The target is a bacterial Trp operon repressor homolog.

Target sequence: MKPHWHKFLSLCLKAKNQTELSQLLDCFLTIEEKNDIADRYTIIQELLKEKLTQRDIALKYHVSIAKITRGSNALKSLSDNTIQFLKKNMVS

Starting minibinder: SNAGLSLRERLRLLKREMDAAYEPKAEEILGQAEAKIAAIRARLGGSPEAARQIKEVEDEKYKKELASDAVFDREYERRKREIRAQ

Co-folded model of the target and the binder:
Amino acid sequence: MKPHWHKFLSLCLKAKNQTELSQLLDCFLTIEEKNDIADRYTIIQELLKEKLTQRDIALKYHVSIAKITRGSNALKSLSDNTIQFLKKNMVS
Amino acid sequence: SNAGLSLRERLRLLKREMDAAYEPKAEEILGQAEAKIAAIRARLGGSPEAARQIKEVEDEKYKKELASDAVFDREYERRKREIRAQ
Repeated sequence: MKPHWHKFLSLCLKAKNQTELSQLLDCFLTIEEKNDIADRYTIIQELLKEKLTQRDIALKYHVSIAKITRGSNALKSLSDNTIQFLKKNMVS
Repeated sequence: SNAGLSLRERLRLLKREMDAAYEPKAEEILGQAEAKIAAIRARLGGSPEAARQIKEVEDEKYKKELASDAVFDREYERRKREIRAQ
């Protein structure tokens, strides 16, 4: 991991609210990168709900199978604690 | 053509091209797993043995997805370096 990654995370934690964080991220992310993050959020949320198949998610949200696959693989690499945190905060 | 496009625009177009080029492989891997799971369910229903065999199919699918992602990532980084060197 590049050394400034941890500095970036520390900077994000200093934002006091969503507006400040959004303005901060405008300095680091392009529109396309933000859209990819938003797609990843939707994919992770639907995968955690366990109501739709991967193919259903692709059809409903107009996202590529490759993006859904990458999201599914990201979930499989996470610790149990992180999965529970995401379920608590992203599902209902 | 790419003539007159900024570096940022060329990198954006590269990503769109790469995503499109790798979508058929992602579809193939998913489709193969779907077909195997359907066959298991037709034969074994919702039995515990069906669940075990479906898990094996899903594990195999995951390995194929990781390998495909690694090929994508390696080629994408290579193509980005070529664009930045121009």

Every structure and binding outcome here is a computed prediction, with no affinity measurement behind it.

## Mutant 1: position 62

What does glutamine in place of Tyr62, on the binder's second helix, do?

Computed binding goes up, and this mutant becomes the incumbent, the design to beat. Tyrosine rests against the target's Asn73 and Lys76. Glutamine keeps only the Lys76 contact, but the backbone of binder Glu65 gains a hydrogen bond to Asn73. The slimmer polar side chain may let the helix settle better.

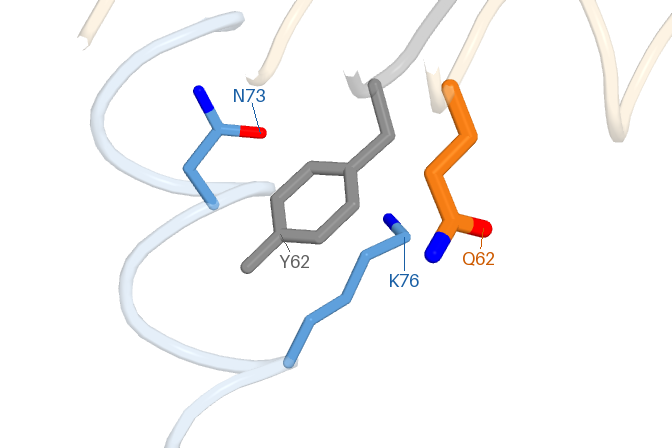
Glutamine (orange) in place of binder Tyr62 (gray), with target Asn73 and Lys76 (blue). In every panel, a dashed line is a polar contact in that particular model; only those that persist from model to model count as bonds in the text.

## Mutant 2: position 62

How does leucine fare in place of the new Gln62?

Predicted affinity decreases, so glutamine stays. Leucine gives up the contact with target Lys76 and only grazes Asn73, while binder Glu65 and Asp69 both lose hydrogen bonds to that asparagine. A branched hydrocarbon seems to fit this polar patch poorly.

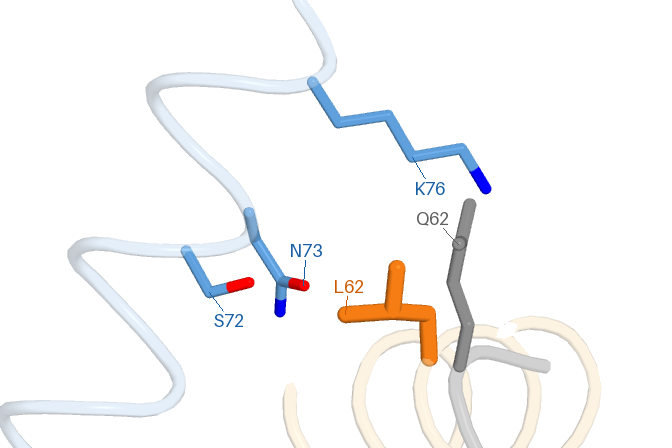
Leucine in place of Gln62, with target Ser72, Asn73 and Lys76.

## Mutant 3: position 69

What follows from glutamate in place of Asp69, further along the second helix?

Predicted affinity increases, and the substitution is carried forward. Both acids form a salt bridge with target Arg70 and a hydrogen bond with Asn73, but glutamate, one carbon longer, also lies against Asn73. Binder Tyr22 now meets target Ala66 and Arg70, and binder Leu30 meets target Gln54, although binder Arg12 loses its packing against target Glu32. The extra reach probably allows a snugger fit.

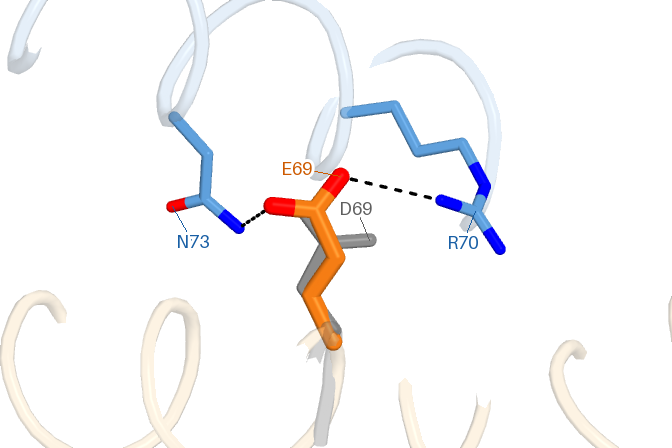
Glutamate in place of Asp69, with target Arg70 and Asn73.

## Mutant 4: position 65

What happens with arginine in place of Glu65 on the second helix?

Computed binding goes down steeply, and the incumbent stands. Glutamate sits against target Thr69, pairs with Lys76 and hydrogen-bonds through its backbone to Asn73. The mutant cannot be placed reliably on the target, so its contacts are unknown. Losing an acid beside a positive residue is one plausible cause.

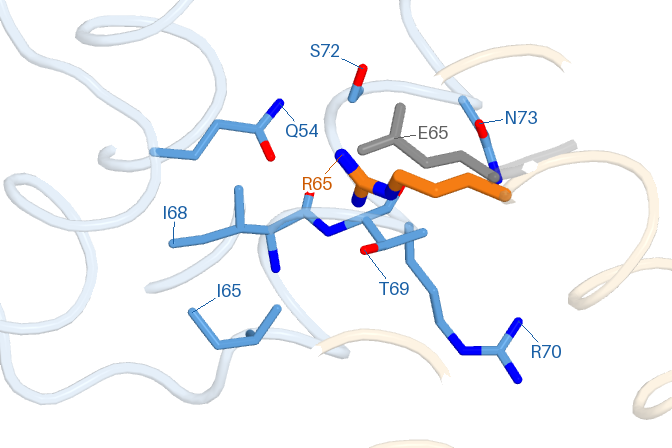
Arginine in place of Glu65, laid onto the incumbent's pose, with target residues including Thr69, Arg70 and Asn73.

## Mutant 5: position 61

Does arginine in place of Lys61, also on the second helix, make a difference?

It brings a large decrease in predicted affinity and is dropped. Lysine hydrogen-bonds to target Gln54, which arginine hardly contacts. Binder Glu65 also loses its links to target Asn73 and Lys76, and binder Tyr22 leaves target Arg70. The charge is the same, so the bulkier head group may be disturbing its neighbours.

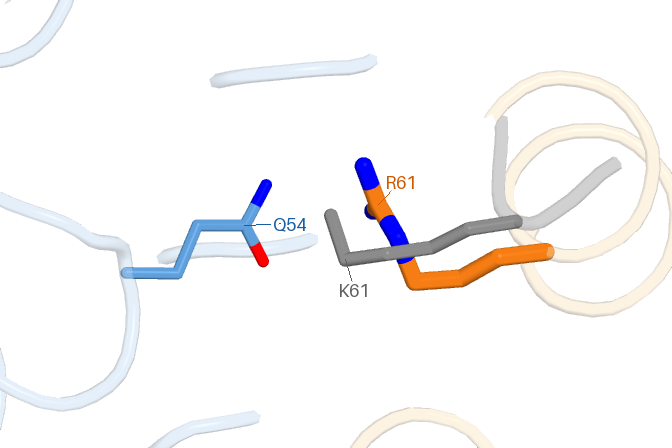
Arginine in place of Lys61, with target Gln54.

## Mutant 6: position 23

On the binder's first helix, what is the effect of tyrosine in place of Glu23?

Computed binding goes down, so Glu23 remains. Glutamate nestles against target Ser64 and Ile65 and hydrogen-bonds to the backbone of Ile65 and Ala66. Tyrosine touches Ser64 and Ala66 but makes neither bond. A carboxylate is a good acceptor for backbone NH groups, and contact with a ring apparently cannot replace it.

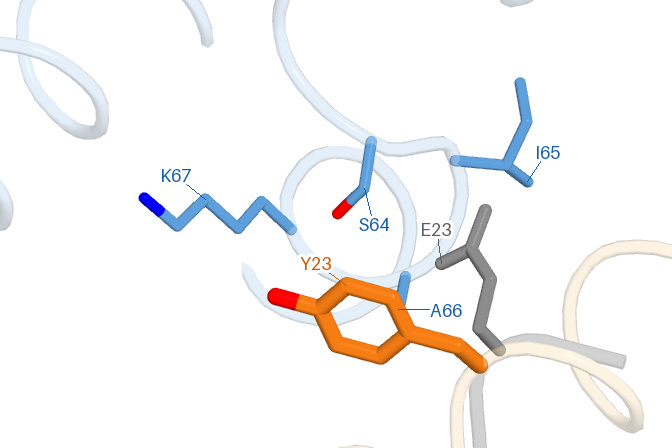
Tyrosine in place of Glu23, with target Ser64, Ile65, Ala66 and Lys67.

## Mutant 7: position 66

How does the second helix respond to glutamine in place of Leu66?

Predicted affinity is about the same, and the incumbent keeps leucine. Leucine leans on target Asn73 and Lys76, whereas glutamine only brushes them. The salt bridge from binder Glu65 to Lys76 also disappears, suggesting that neither this packing nor that bridge is essential.

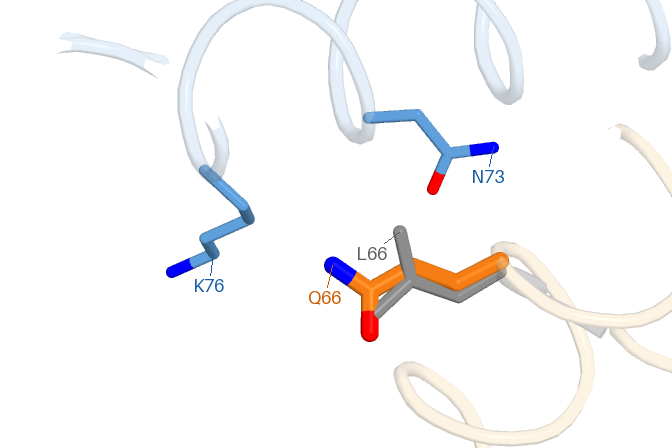
Glutamine in place of Leu66, with target Asn73 and Lys76.

## Mutant 8: position 61

What comes of alanine in place of Lys61?

Predicted affinity decreases, and lysine is retained. Alanine is too short to bond with target Gln54 and makes no lasting target contact. As with arginine, binder Glu65 loses its links to target Asn73 and Lys76, so part of the cost may be indirect. The contacts do not explain why arginine costs more.

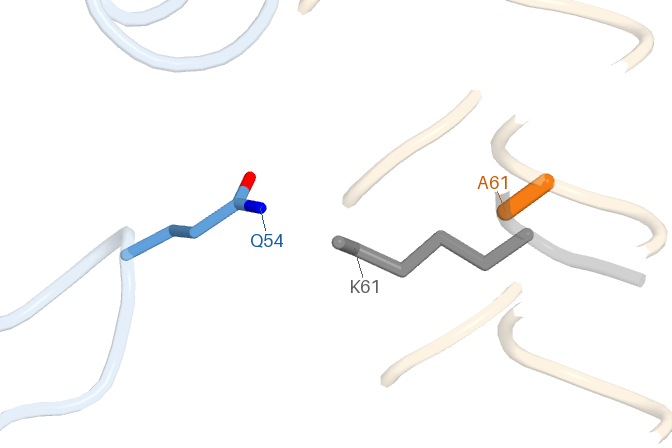
Alanine in place of Lys61, with target Gln54.

## Mutant 9: position 27

What does the first helix make of proline in place of Glu27?

Computed binding goes down sharply, leaving the incumbent unchanged. A salt bridge with target Arg55 gives way to contact with Ile65. One turn away, binder Glu23 loses both hydrogen bonds to the target's backbone. Proline lacks the NH that a helix needs, so it probably distorts this stretch.

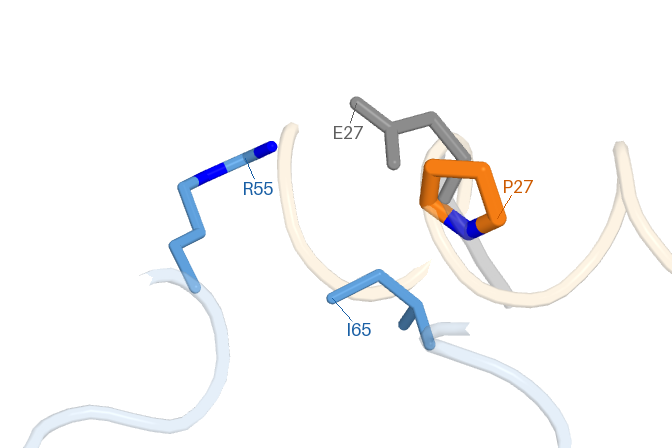
Proline in place of Glu27, with target Arg55 and Ile65.

## Mutant 10: position 61

Where does glutamine in place of Lys61 lead?

Computed binding holds roughly level, and the substitution is not adopted. Glutamine only skims target Gln54, so lysine's hydrogen bond there looks dispensable. Binder Glu65 keeps its bridge to target Lys76 and trades its backbone hydrogen bond to Asn73 for a side-chain one. Keeping Glu65 engaged may be what separates glutamine from arginine and alanine.

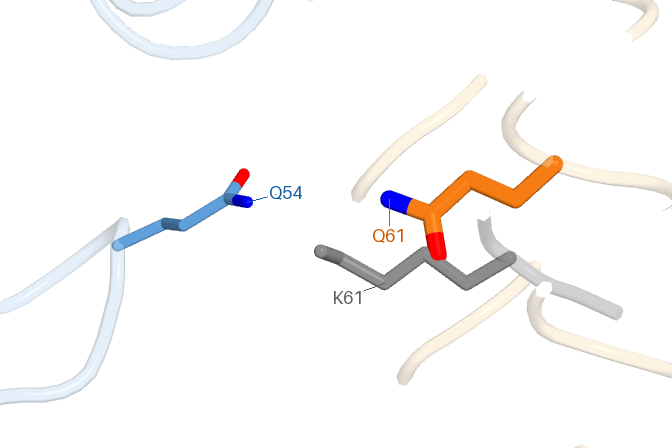
Glutamine in place of Lys61, with target Gln54.

## Mutant 11: position 27

What about glutamine in place of Glu27?

Predicted affinity barely moves, so glutamate stays. The salt bridge with target Arg55 becomes a hydrogen bond, and glutamine also rests on target Ile65. A neutral partner for Arg55 seems sufficient here if, unlike proline, it suits a helix.

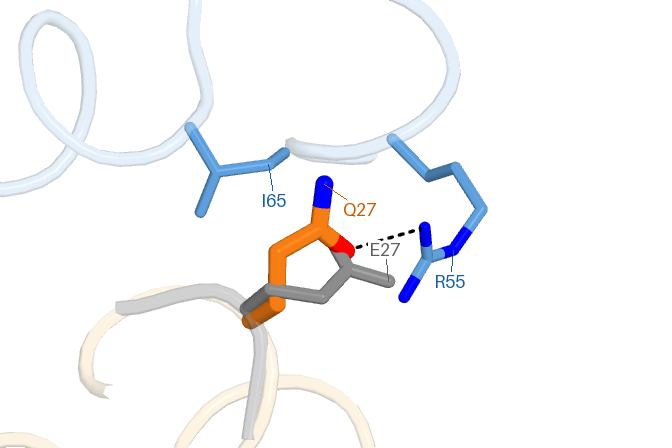
Glutamine in place of Glu27, with target Arg55 and Ile65.

## Mutant 12: position 34

Further along the first helix, how does tryptophan do in place of Glu34?

Predicted affinity decreases greatly, and the mutant is set aside. Glutamate lies against target Arg55 and pairs with its charge, while tryptophan contacts Thr53 instead. Arg55 also loses its salt bridge with binder Glu27 and its packing with binder Leu30. The large ring appears to break up the whole cluster around this arginine.

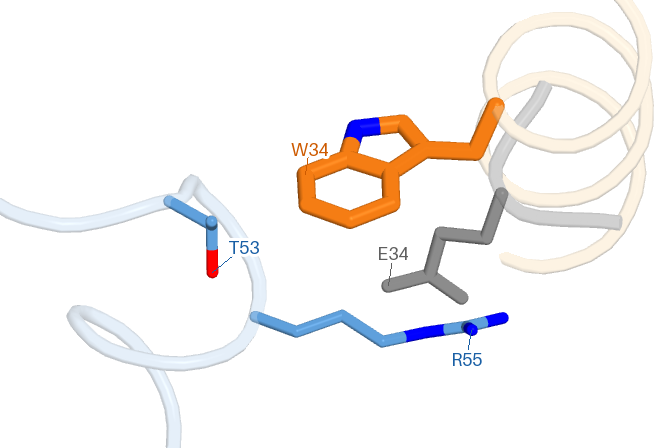
Tryptophan in place of Glu34, with target Thr53 and Arg55.

## Mutant 13: position 65

What results from leucine in place of Glu65?

Computed binding goes far down, and Glu65 is kept. No dependable bound arrangement emerges to compare with glutamate's contacts at target Thr69, Asn73 and Lys76. Leucine is uncharged, so the repulsion that arginine might cause cannot be the whole story at this position.

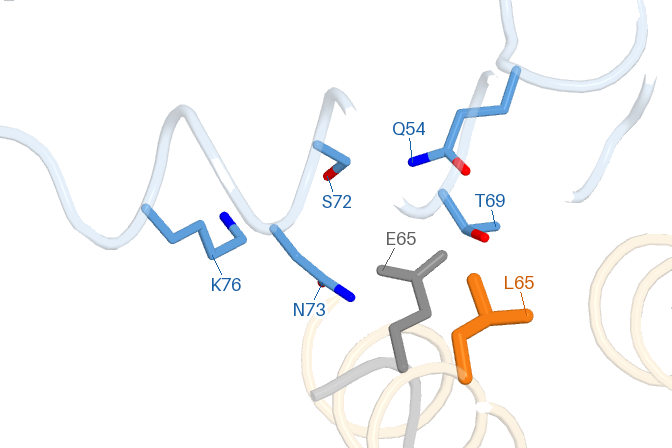
Leucine in place of Glu65, with target residues including Thr69, Asn73 and Lys76.

## Mutant 14: position 65

And methionine in place of Glu65?

The decrease in predicted affinity is again large, and the incumbent holds. Methionine is unbranched and flexible, yet this mutant also lacks a trustworthy placement. Taken together, the three replacements suggest that the site by target Thr69, Asn73 and Lys76 needs glutamate's polar, acidic end.

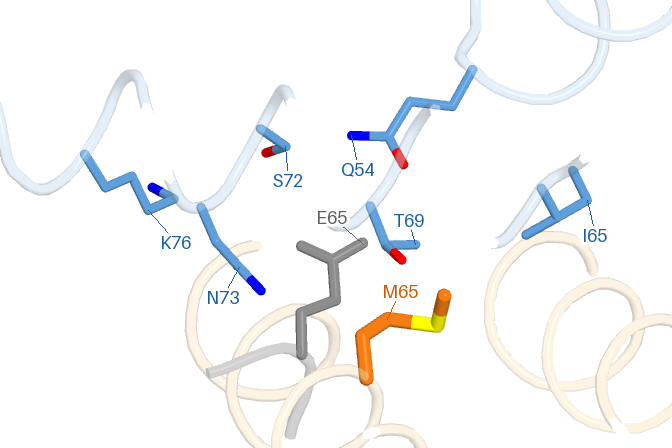
Methionine in place of Glu65, with target residues including Thr69, Asn73 and Lys76.

## Mutant 15: position 22

What happens with glutamate in place of Tyr22 on the first helix?

Computed binding goes up, making this the new incumbent. Tyrosine rests on target Ala66 and Arg70. Glutamate keeps the Ala66 contact and forms a salt bridge with Arg70, a charge pairing that likely drives the gain. Binder Gln62 also shifts from target Lys76 to a hydrogen bond with Asn73, and binder Glu65 now bonds to Asn73 through its side chain instead of its backbone.

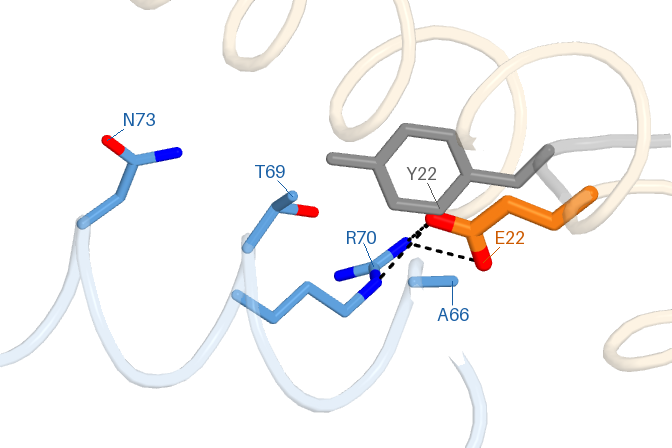
Glutamate in place of Tyr22, with target Ala66, Thr69, Arg70 and Asn73.

## Mutant 16: position 15

Does arginine in place of Lys15, earlier in the first helix, make a difference?

Predicted affinity is essentially unchanged, and lysine stays. Either residue forms a salt bridge with target Asp36. Arginine also comes near the like charge of target Lys67, with no evident net cost.

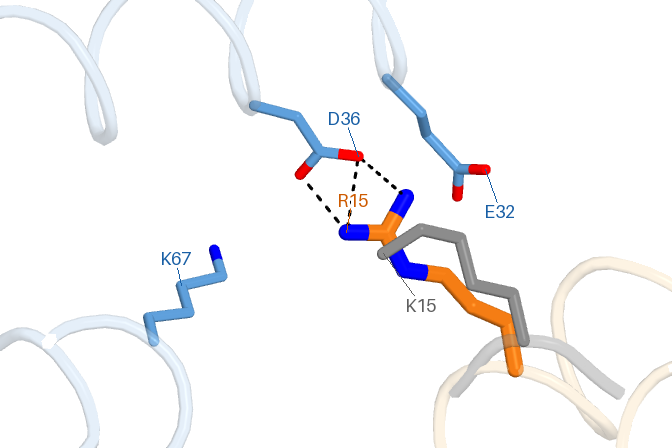
Arginine in place of Lys15, with target Glu32, Asp36 and Lys67.

## Mutant 17: position 34

How does tyrosine fare in place of Glu34?

Computed binding goes down, so the incumbent keeps glutamate. Tyrosine hydrogen-bonds to the backbone of target Gln54, but target Arg55 loses its salt bridges from binder positions 34 and 27. As with tryptophan, a new contact seems unable to repay that loss.

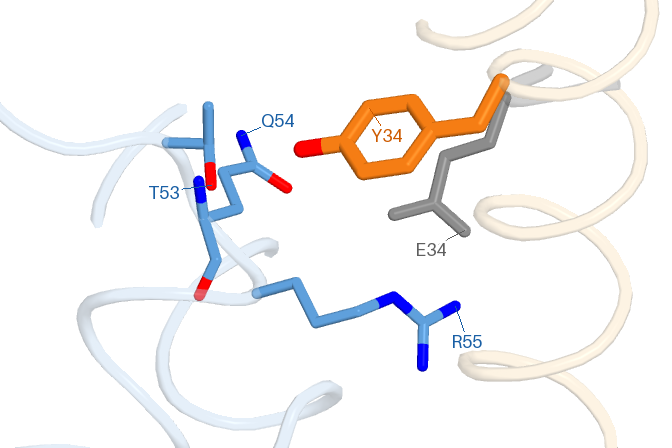
Tyrosine in place of Glu34, with target Thr53, Gln54 and Arg55.

## Mutant 18: position 69

With Glu22 now in the binder, what does aspartate in place of Glu69 do?

Predicted affinity decreases, and Glu69 remains. Aspartate still contacts target Arg70 and Asn73, and even adds a salt bridge to Arg70. However, binder Glu22 loses its own bridge to Arg70, binder Lys15 its bridge to target Asp36, and binder Gln62 its bond to Asn73. The shorter acid may shift the binder at the expense of these pairs.

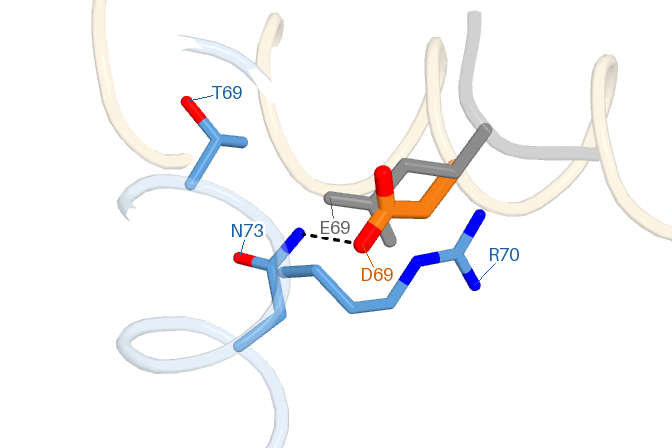
Aspartate in place of Glu69, with target Thr69, Arg70 and Asn73.

## What the target wants

The best design has glutamate in place of Tyr22, glutamine in place of Tyr62 and glutamate in place of Asp69. Its predicted affinity is far above that of the start, and its interface is modelled with confidence.

Final sequence: SNAGLSLRERLRLLKREMDAAEEPKAEEILGQAEAKIAAIRARLGGSPEAARQIKEVEDEKQKKELASEAVFDREYERRKREIRAQ

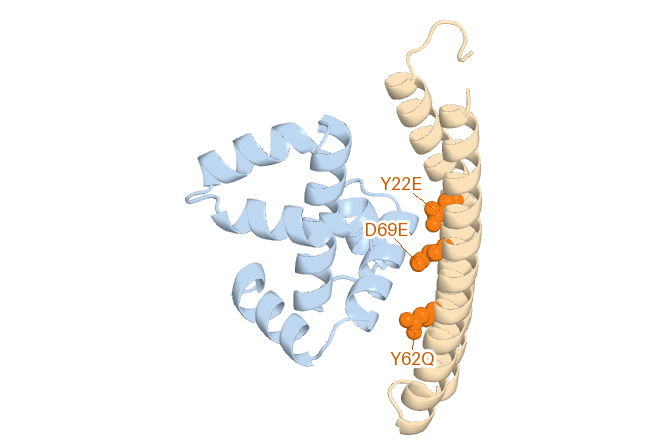
The final complex, with the target in pale blue, the binder in pale orange and the side chains that differ from the start as orange spheres.

The predictions favor acids facing the target's two interface arginines. Binder Glu22, Glu69 and Asp73 gather around Arg70, with the longer acid preferred at 69. Binder Glu27 and Glu34 pair with Arg55, and position 27 also accepts glutamine.

They also favor well-placed hydrogen-bonding side chains: binder Glu23 for the backbone of target Ile65 and Ala66, and binder Gln62, Glu65 and Glu69 for target Asn73. Glu65 tolerates none of the replacements tried.

Binder Ala26 and Leu30 supply nonpolar contact around target Ile65, and binder Arg12 meets target Glu32, though these positions, like Asp73, are untested. There is some freedom at binder positions 15 (lysine or arginine), 61 (lysine or glutamine) and 66 (leucine or glutamine).

The predictions disfavor the aromatic residues tried at 22, 23, 34 and 62, proline at 27, arginine or alanine at 61, leucine at 62, and basic or hydrophobic residues at 65. Many of these also cost polar contacts elsewhere, so a substitution is best judged by its effect on the whole interface.